Editing a helical minibinder against a MoaD/ThiS family protein

The surface covered by the binder lay across the strands and loops of a MoaD/ThiS family protein from unclassified Anaerolineae. The target's strands contributed His59, Phe61, Asp85 and Phe87, and a helix supplied Arg10. Its loops added, among others, Tyr6, Ala7, Gly64, Arg65, Tyr69, Lys83, Val90, Trp96 and Trp100.

Target sequence: MNVNFYATLRLITGKKTVSLDHLPDGVTVREVLEECFKLYPALRAELMKNDQEMLGHVHFFVNGRDVPYLPDVLETRISRSDKLDVFPAVGGGSGWGNGW

Starting binder, 76 residues: PSEEIREMRKENLSVLLEKAKIMVQDVKTLNLSKEQKEARRVFIKYLINLAKQFGFPDLQKKFEDLLKEFDDFVSQ

This is the structural model for those sequences.
């Protein structure tokens, strides 16, 4: 399954698309994020507020729908064919994720 | 900003425009709560401000048109 990273997240991953071909259909968004963090540990601080929540204004889209607006939030189940797009928060000045 | 940064910002906002279109469509077709609708409105307003800040008036106008579409529907 493929995860697309945008803006300054690409500085961490070195590429737009990270492939997680070992993950089966039916994994959760949380499981996808944890696999991404294993490959690129610096992503965690850019995307997560704590183990339960993403940072405000961070966006993980599943087929164009933002995870915080989905009923199951981080427990949303993913298909291998789903389009996954991840954007960092845009912070002013000294805020994190000032990477737009 | 460099030409590369400008093109990256334009690409990112163009992708987000497609996501914002889905958000407005979902408001029209789903029974969203008042809080769920307001969160989408806040996000569209955030995108308008980014397009303005980054200097993309065409994208800014497209996001503004979406906010108007949202507001016209919700206020009916």

All structures and binding outcomes described here were computed, and none was measured. Each mutant carried several binder edits and was compared with the template, meaning the best design up to that point. The first template was the starting binder, which could not be placed on the target with confidence.

Mutant 1. M8F and D26Y in helix 1 and R40Y in helix 2 put aromatic rings in place of a methionine and two charged residues, none with a known partner. The mutant ranked worse. It had no reliable pose either, so contacts could not explain the result.

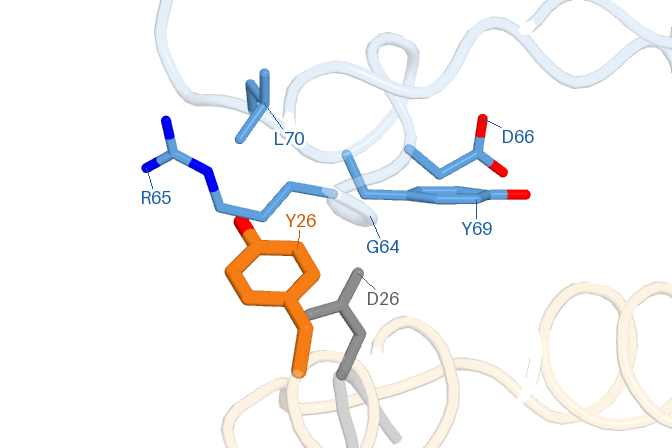
D26Y near target Arg65 and Tyr69, with the old side chain gray, the new one orange and target residues blue. In every panel, a dashed line is a polar contact in that particular model; some don't hold up in repeat predictions, and the text doesn't count them.

Mutant 2. L16W enlarged a hydrophobic side chain in helix 1, while D26A removed a carboxylate. This pair was inferior by the score, and the binder's placement remained uncertain.

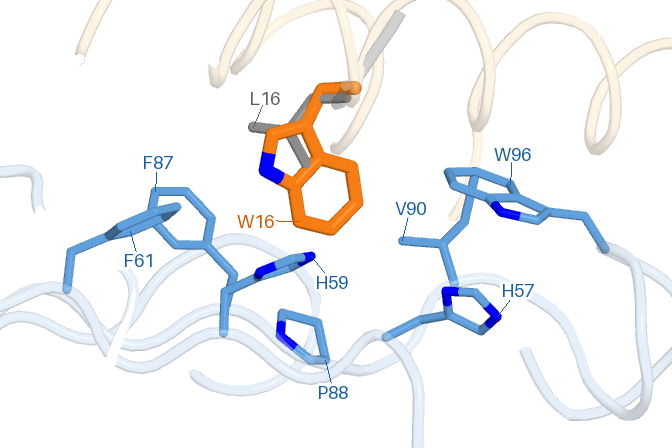
L16W with target His59, Phe61, Phe87 and Trp96.

Mutant 3. In helix 2, A39V added a branched side chain and F43L exchanged a ring for a smaller aliphatic group. The design ranked worse and gave no dependable contacts. Valine suits helices less well than alanine, which may have contributed.

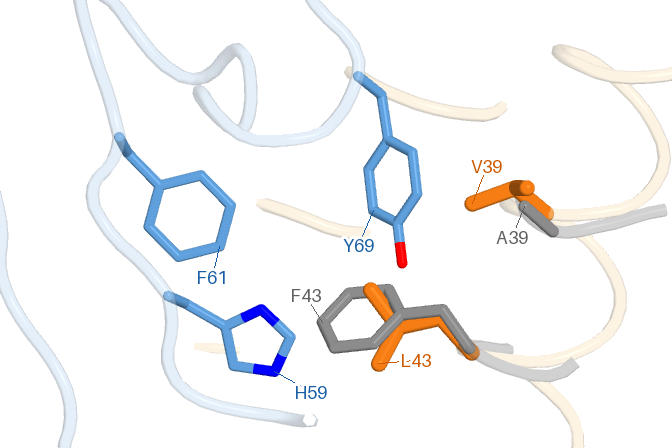
F43L and A39V beside target His59, Phe61 and Tyr69.

Mutant 4. L13A trimmed a leucine, and D26E lengthened an acidic side chain without altering its charge. The result was inferior to the template by the score, with no trustworthy pose to show why.

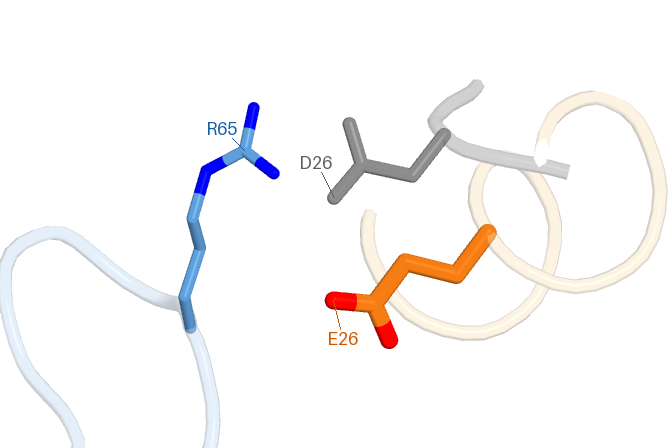
D26E and target Arg65.

Mutant 5. D26Q replaced the acid with a neutral amide, and Y46I replaced a helix 2 tyrosine with isoleucine. The ranking was essentially unchanged. The pose stayed unresolved, and the template was kept.

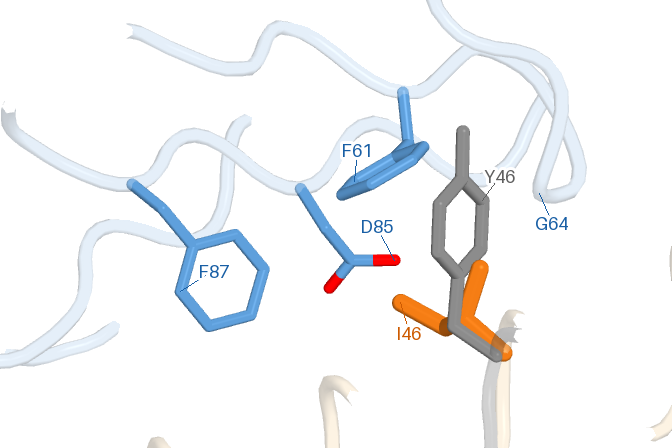
Y46I near target Phe61, Gly64, Asp85 and Phe87.

Mutant 6. L13A was combined with two conservative edits: R40K, which retained a positive charge, and F43Y, which added a hydroxyl. Together they ranked worse, again without a settled interface to interpret.

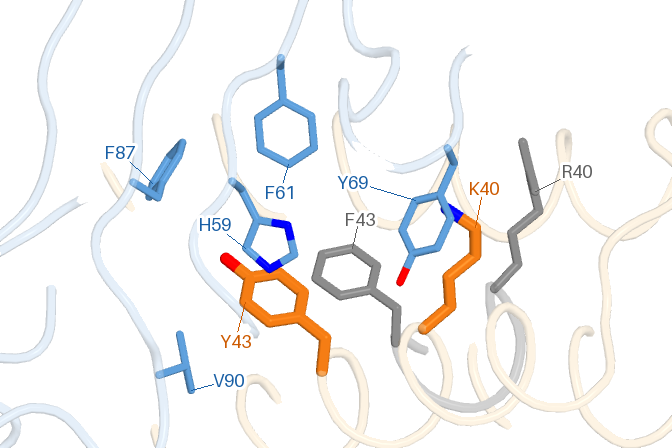
F43Y and R40K with target His59, Phe61 and Tyr69.

Mutant 7. L16W and D26W placed two tryptophans along helix 1. By the score, this mutant was inferior. The added aromatic surface did not produce a well-defined pose.

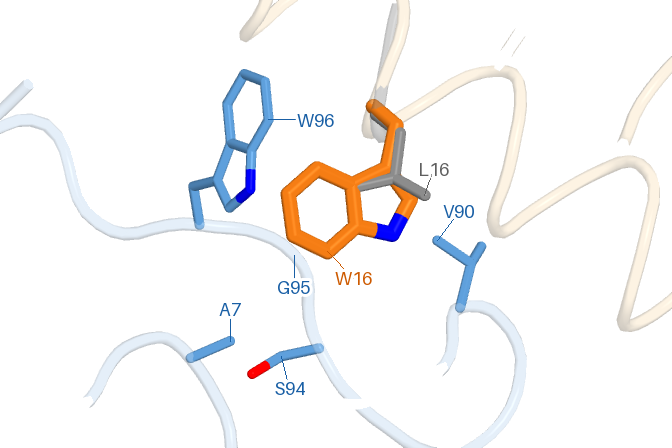
L16W near target Ala7, Val90 and Trp96.

Mutant 8. E18K reversed a charge, K19P put proline into helix 1, and Y46H installed a smaller ring in helix 2. None of the old residues had established contacts. The mutant ranked far better and became the template. In the pose that now emerged, binder Pro19 rested against target Phe61 and Gly64, whereas binder Lys18 only grazed target Asn63 and binder His46 brushed target Val90 and Gly91. Proline often disturbs a helix, but its compact nonpolar ring plausibly suited this patch better than a long, charged lysine. The three edits were not separated, so none could take sole credit.

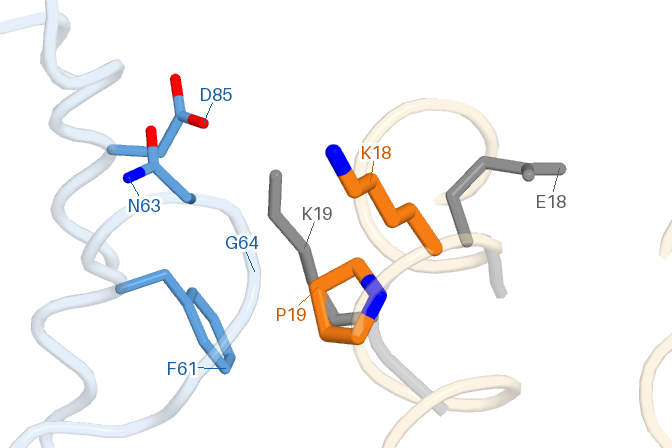
K19P and E18K beside target Phe61, Asn63 and Gly64.

Mutant 9. P19Q, I22H and L47N made three nonpolar positions polar. The proline had touched target Phe61 and Gly64, the isoleucine had touched target Gly64 and Arg65, and the leucine had no consistent target partner. The design ranked far worse and could no longer be placed reliably. Lost nonpolar packing was a likely cause, although L47N might also have weakened the binder's own fold.

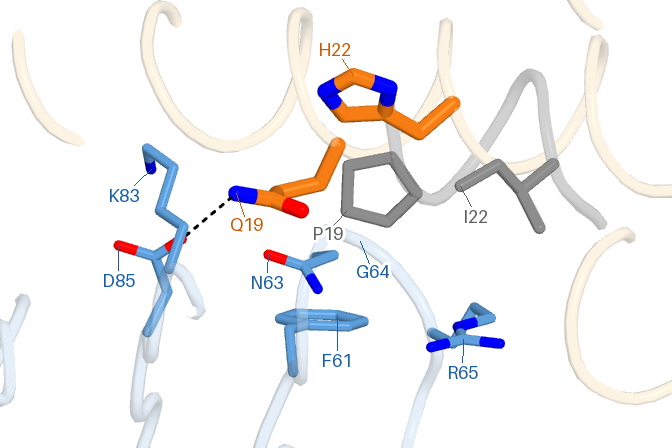
P19Q and I22H with target Phe61, Gly64 and Arg65.

Mutant 10. N12D altered an asparagine that lay against target Ala7 and Phe87 and hydrogen-bonded to the Ala7 backbone. F54Y altered a ring resting on target Trp100. The pair proved superior by the score, and both edits were carried forward. Binder Asp12 kept the hydrogen bond, touched target Tyr6 and Trp100, and formed a salt bridge with target Arg10, while binder Tyr54 stayed on Trp100. Binder Met8 also reached that arginine, and binder Glu11 lost its salt bridges to target Arg10 and Lys16. The aspartate may have been a better-placed partner for the arginine, though F54Y could have shared in the gain.

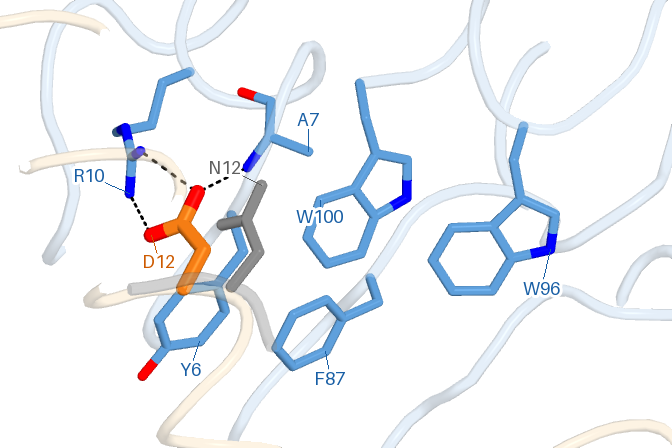
N12D among target Tyr6, Ala7, Arg10 and Trp100.

Mutant 11. L13Y changed a leucine with no lasting target contact, and V15E changed a valine lying against target Tyr6 and Phe87. The mutant was far inferior by the score. Binder Tyr13 reached target Trp100, and binder Glu15 kept target Tyr6 and paired with target Lys83 but left Phe87. The new salt bridge apparently did not repay the cost of bringing a charge to an aromatic patch.

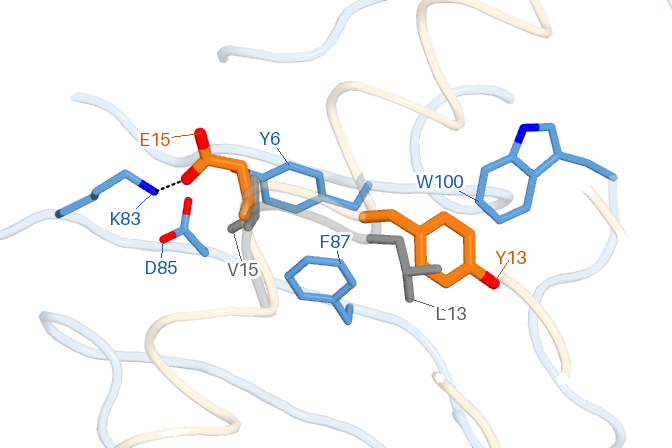
V15E and L13Y near target Tyr6, Lys83, Phe87 and Trp100.

Mutant 12. D26N, F43H and Y54I replaced, respectively, the salt-bridge partner of target Arg65 and the rings touching target His59 and Trp100. This combination ranked far worse. The pose shifted, and binder Asn26 and Ile54 held no steady contacts. Binder His43 hydrogen-bonded to target His57 and His59, but binder Pro19 and Ile22 left target Gly64. The lost charge pair and packing probably outweighed the new contacts.

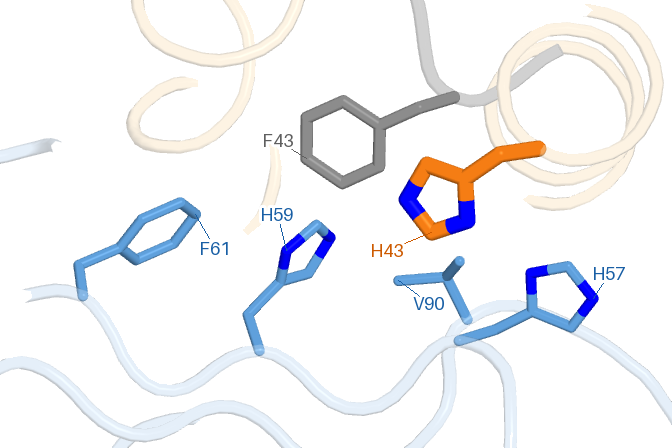
F43H with target His57, His59, Phe61 and Val90.

Mutant 13. L13F enlarged the leucine that lacked a regular partner, V15Q replaced the valine on target Tyr6 and Phe87, and D26W removed the acid paired with target Arg65. The score placed this design far below the template. No credible pose remained, perhaps because a nonpolar contact and a salt bridge had been disturbed at once.

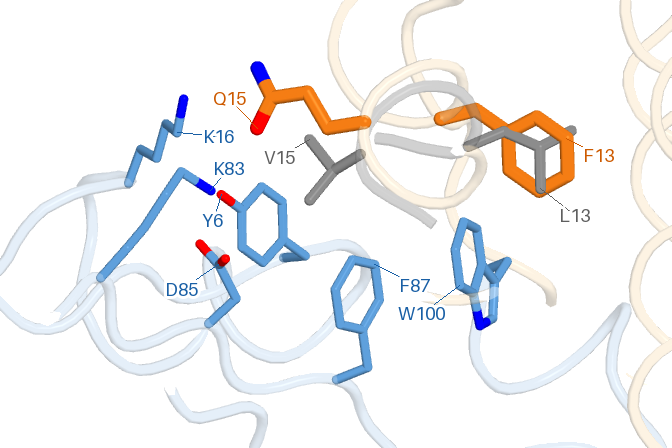
V15Q and L13F beside target Tyr6, Phe87 and Trp100.

Mutant 14. R40H shortened a side chain lying on target Tyr69, and F70I changed a helix 3 residue with no persistent target contact. The mutant ranked better and became the template. Binder His40 remained on Tyr69, now joined by binder Gln36, while binder Leu13 and Met23 gained contacts with target Trp100 and Phe61, respectively. Binder Ile70 stayed off the interface. Either edit might have let the helices settle more closely, one at the surface and the other through internal packing.

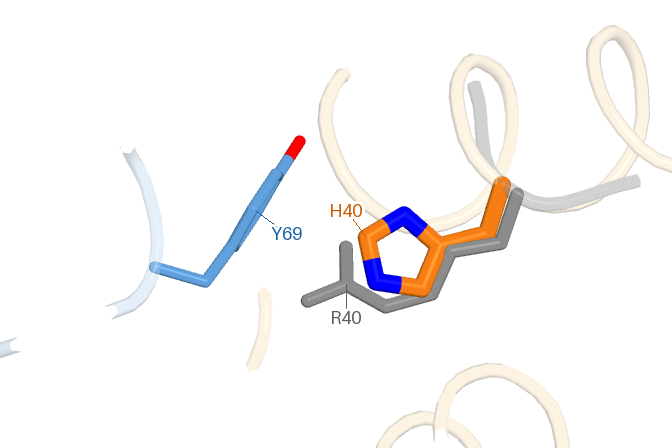
R40H and target Tyr69.

Mutant 15. R9W replaced an arginine hydrogen-bonded to the backbone of target Trp100, while D12I and D26S removed the acids paired with target Arg10 and Arg65. The outcome was far inferior by the score. In a shifted pose, binder Trp9 and Ile12 both touched target Trp100, and Ile12 also met target Phe87, but binder Ser26 had no stable partner. Both salt bridges were gone, as were the hydrogen bonds to target Ala7 and Trp100. Nonpolar contact seemed a poor substitute, even though binder Glu11 regained its earlier charge pairs.

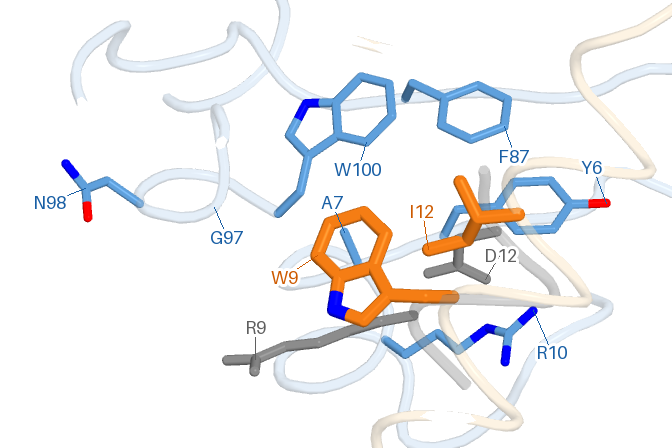
D12I and R9W near target Ala7, Arg10, Phe87 and Trp100.

Mutant 16. R9N shortened the residue bonded to the target's Trp100 backbone, and V15L added a carbon to the side chain on target Tyr6 and Phe87. The design ranked far worse, and its placement became uncertain. Asparagine may have lacked the reach, or leucine may have crowded a site that fitted valine.

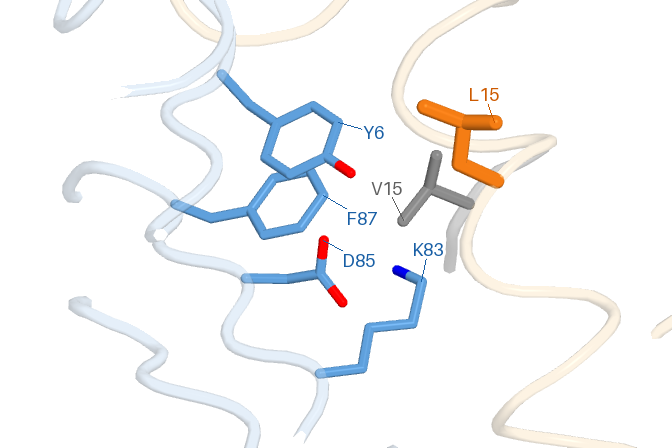
V15L with target Tyr6, Lys83, Asp85 and Phe87.

Mutant 17. H40W enlarged the ring on target Tyr69, and F43A removed one that by now touched target His59, Phe61 and Val90. Against the template, the pair ranked far worse. Binder Trp40 still met Tyr69, but binder Ala43 only skimmed His59. The missing phenyl ring was the likelier cause, despite new contacts from binder Ala39 to target Tyr69 and from binder His46 to target His57.

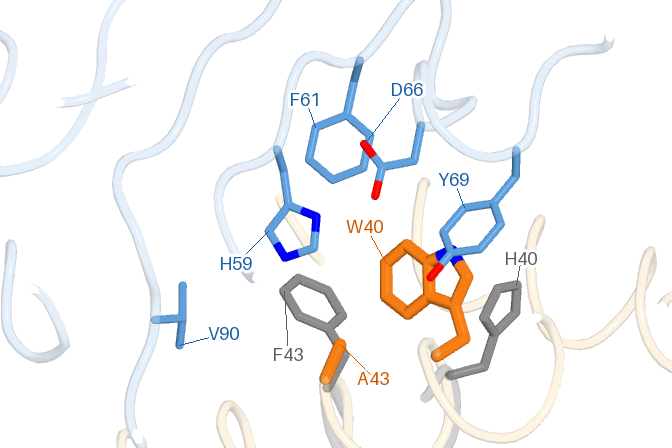
F43A and H40W beside target His59, Phe61, Tyr69 and Val90.

Mutant 18. V15M lengthened the residue on target Tyr6 and Phe87, and H40L replaced the ring on target Tyr69. By the score, the mutant was far inferior. Binder Leu40 kept its partner, but binder Met15 held only Tyr6, and binder Tyr54 lost its packing against target Trp100. As with V15E, a longer side chain appeared unable to reproduce valine's fit against Phe87.

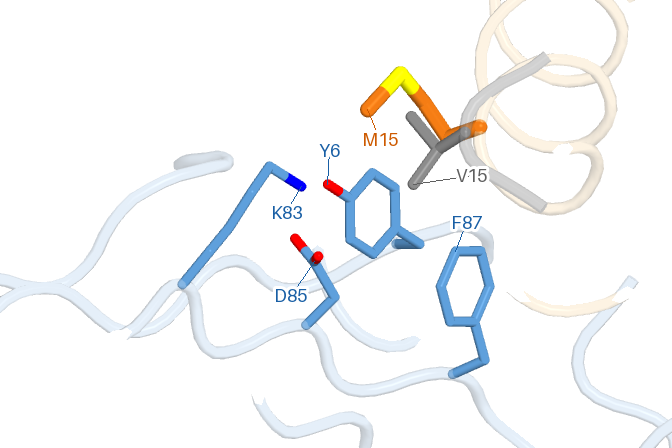
V15M near target Tyr6 and Phe87.

The best design was mutant 14, which ranked far better than the starting binder and had a confidently predicted interface. It carried N12D, E18K, K19P, R40H, Y46H, F54Y and F70I.

Final sequence: PSEEIREMRKEDLSVLLKPAKIMVQDVKTLNLSKEQKEAHRVFIKHLINLAKQYGFPDLQKKFEDLLKEIDDFVSQ

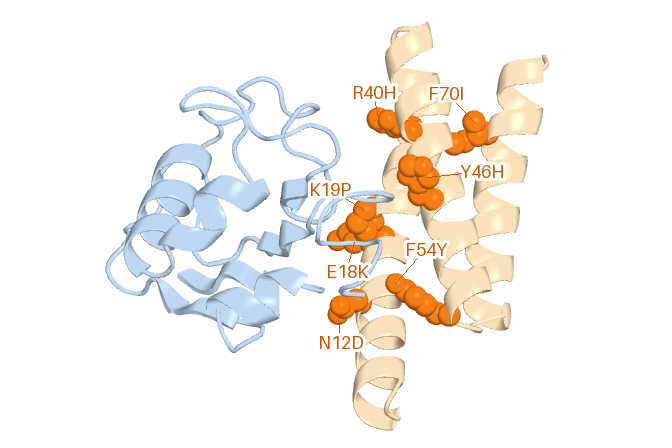
The final complex, with the target pale blue, the binder pale orange and side chains that differ from the start as orange spheres.

The predictions favored a nonpolar face on binder helix 1, with Val15, Leu16, Pro19, Ile22 and Met23 covering target Tyr6, Phe87, Phe61 and Gly64. Compact side chains suited positions 15 and 19. Polar anchors flanked this face: binder Asp12 and Asp26 paired with target Arg10 and Arg65, and binder Arg9 reached the backbone of target Trp100. On helix 2, the predictions favored rings, with binder His40 on target Tyr69, binder Phe43 across target His59, Phe61 and Val90, binder His46 on Val90, and binder Tyr54 on target Trp100. Binder Leu50 added nonpolar contact with target Trp96.

The predictions disfavored longer or polar replacements for binder Val15, tryptophan at 16, polar residues at 19 and 22, and any tested replacement of Phe43. Once a pose was established, they also disfavored removing the charged anchors at 9, 12 and 26. Because edits always came in groups, each preference remained an inference. Overall, predicted binding appeared to benefit more from close fit and well-placed charges than from added bulk.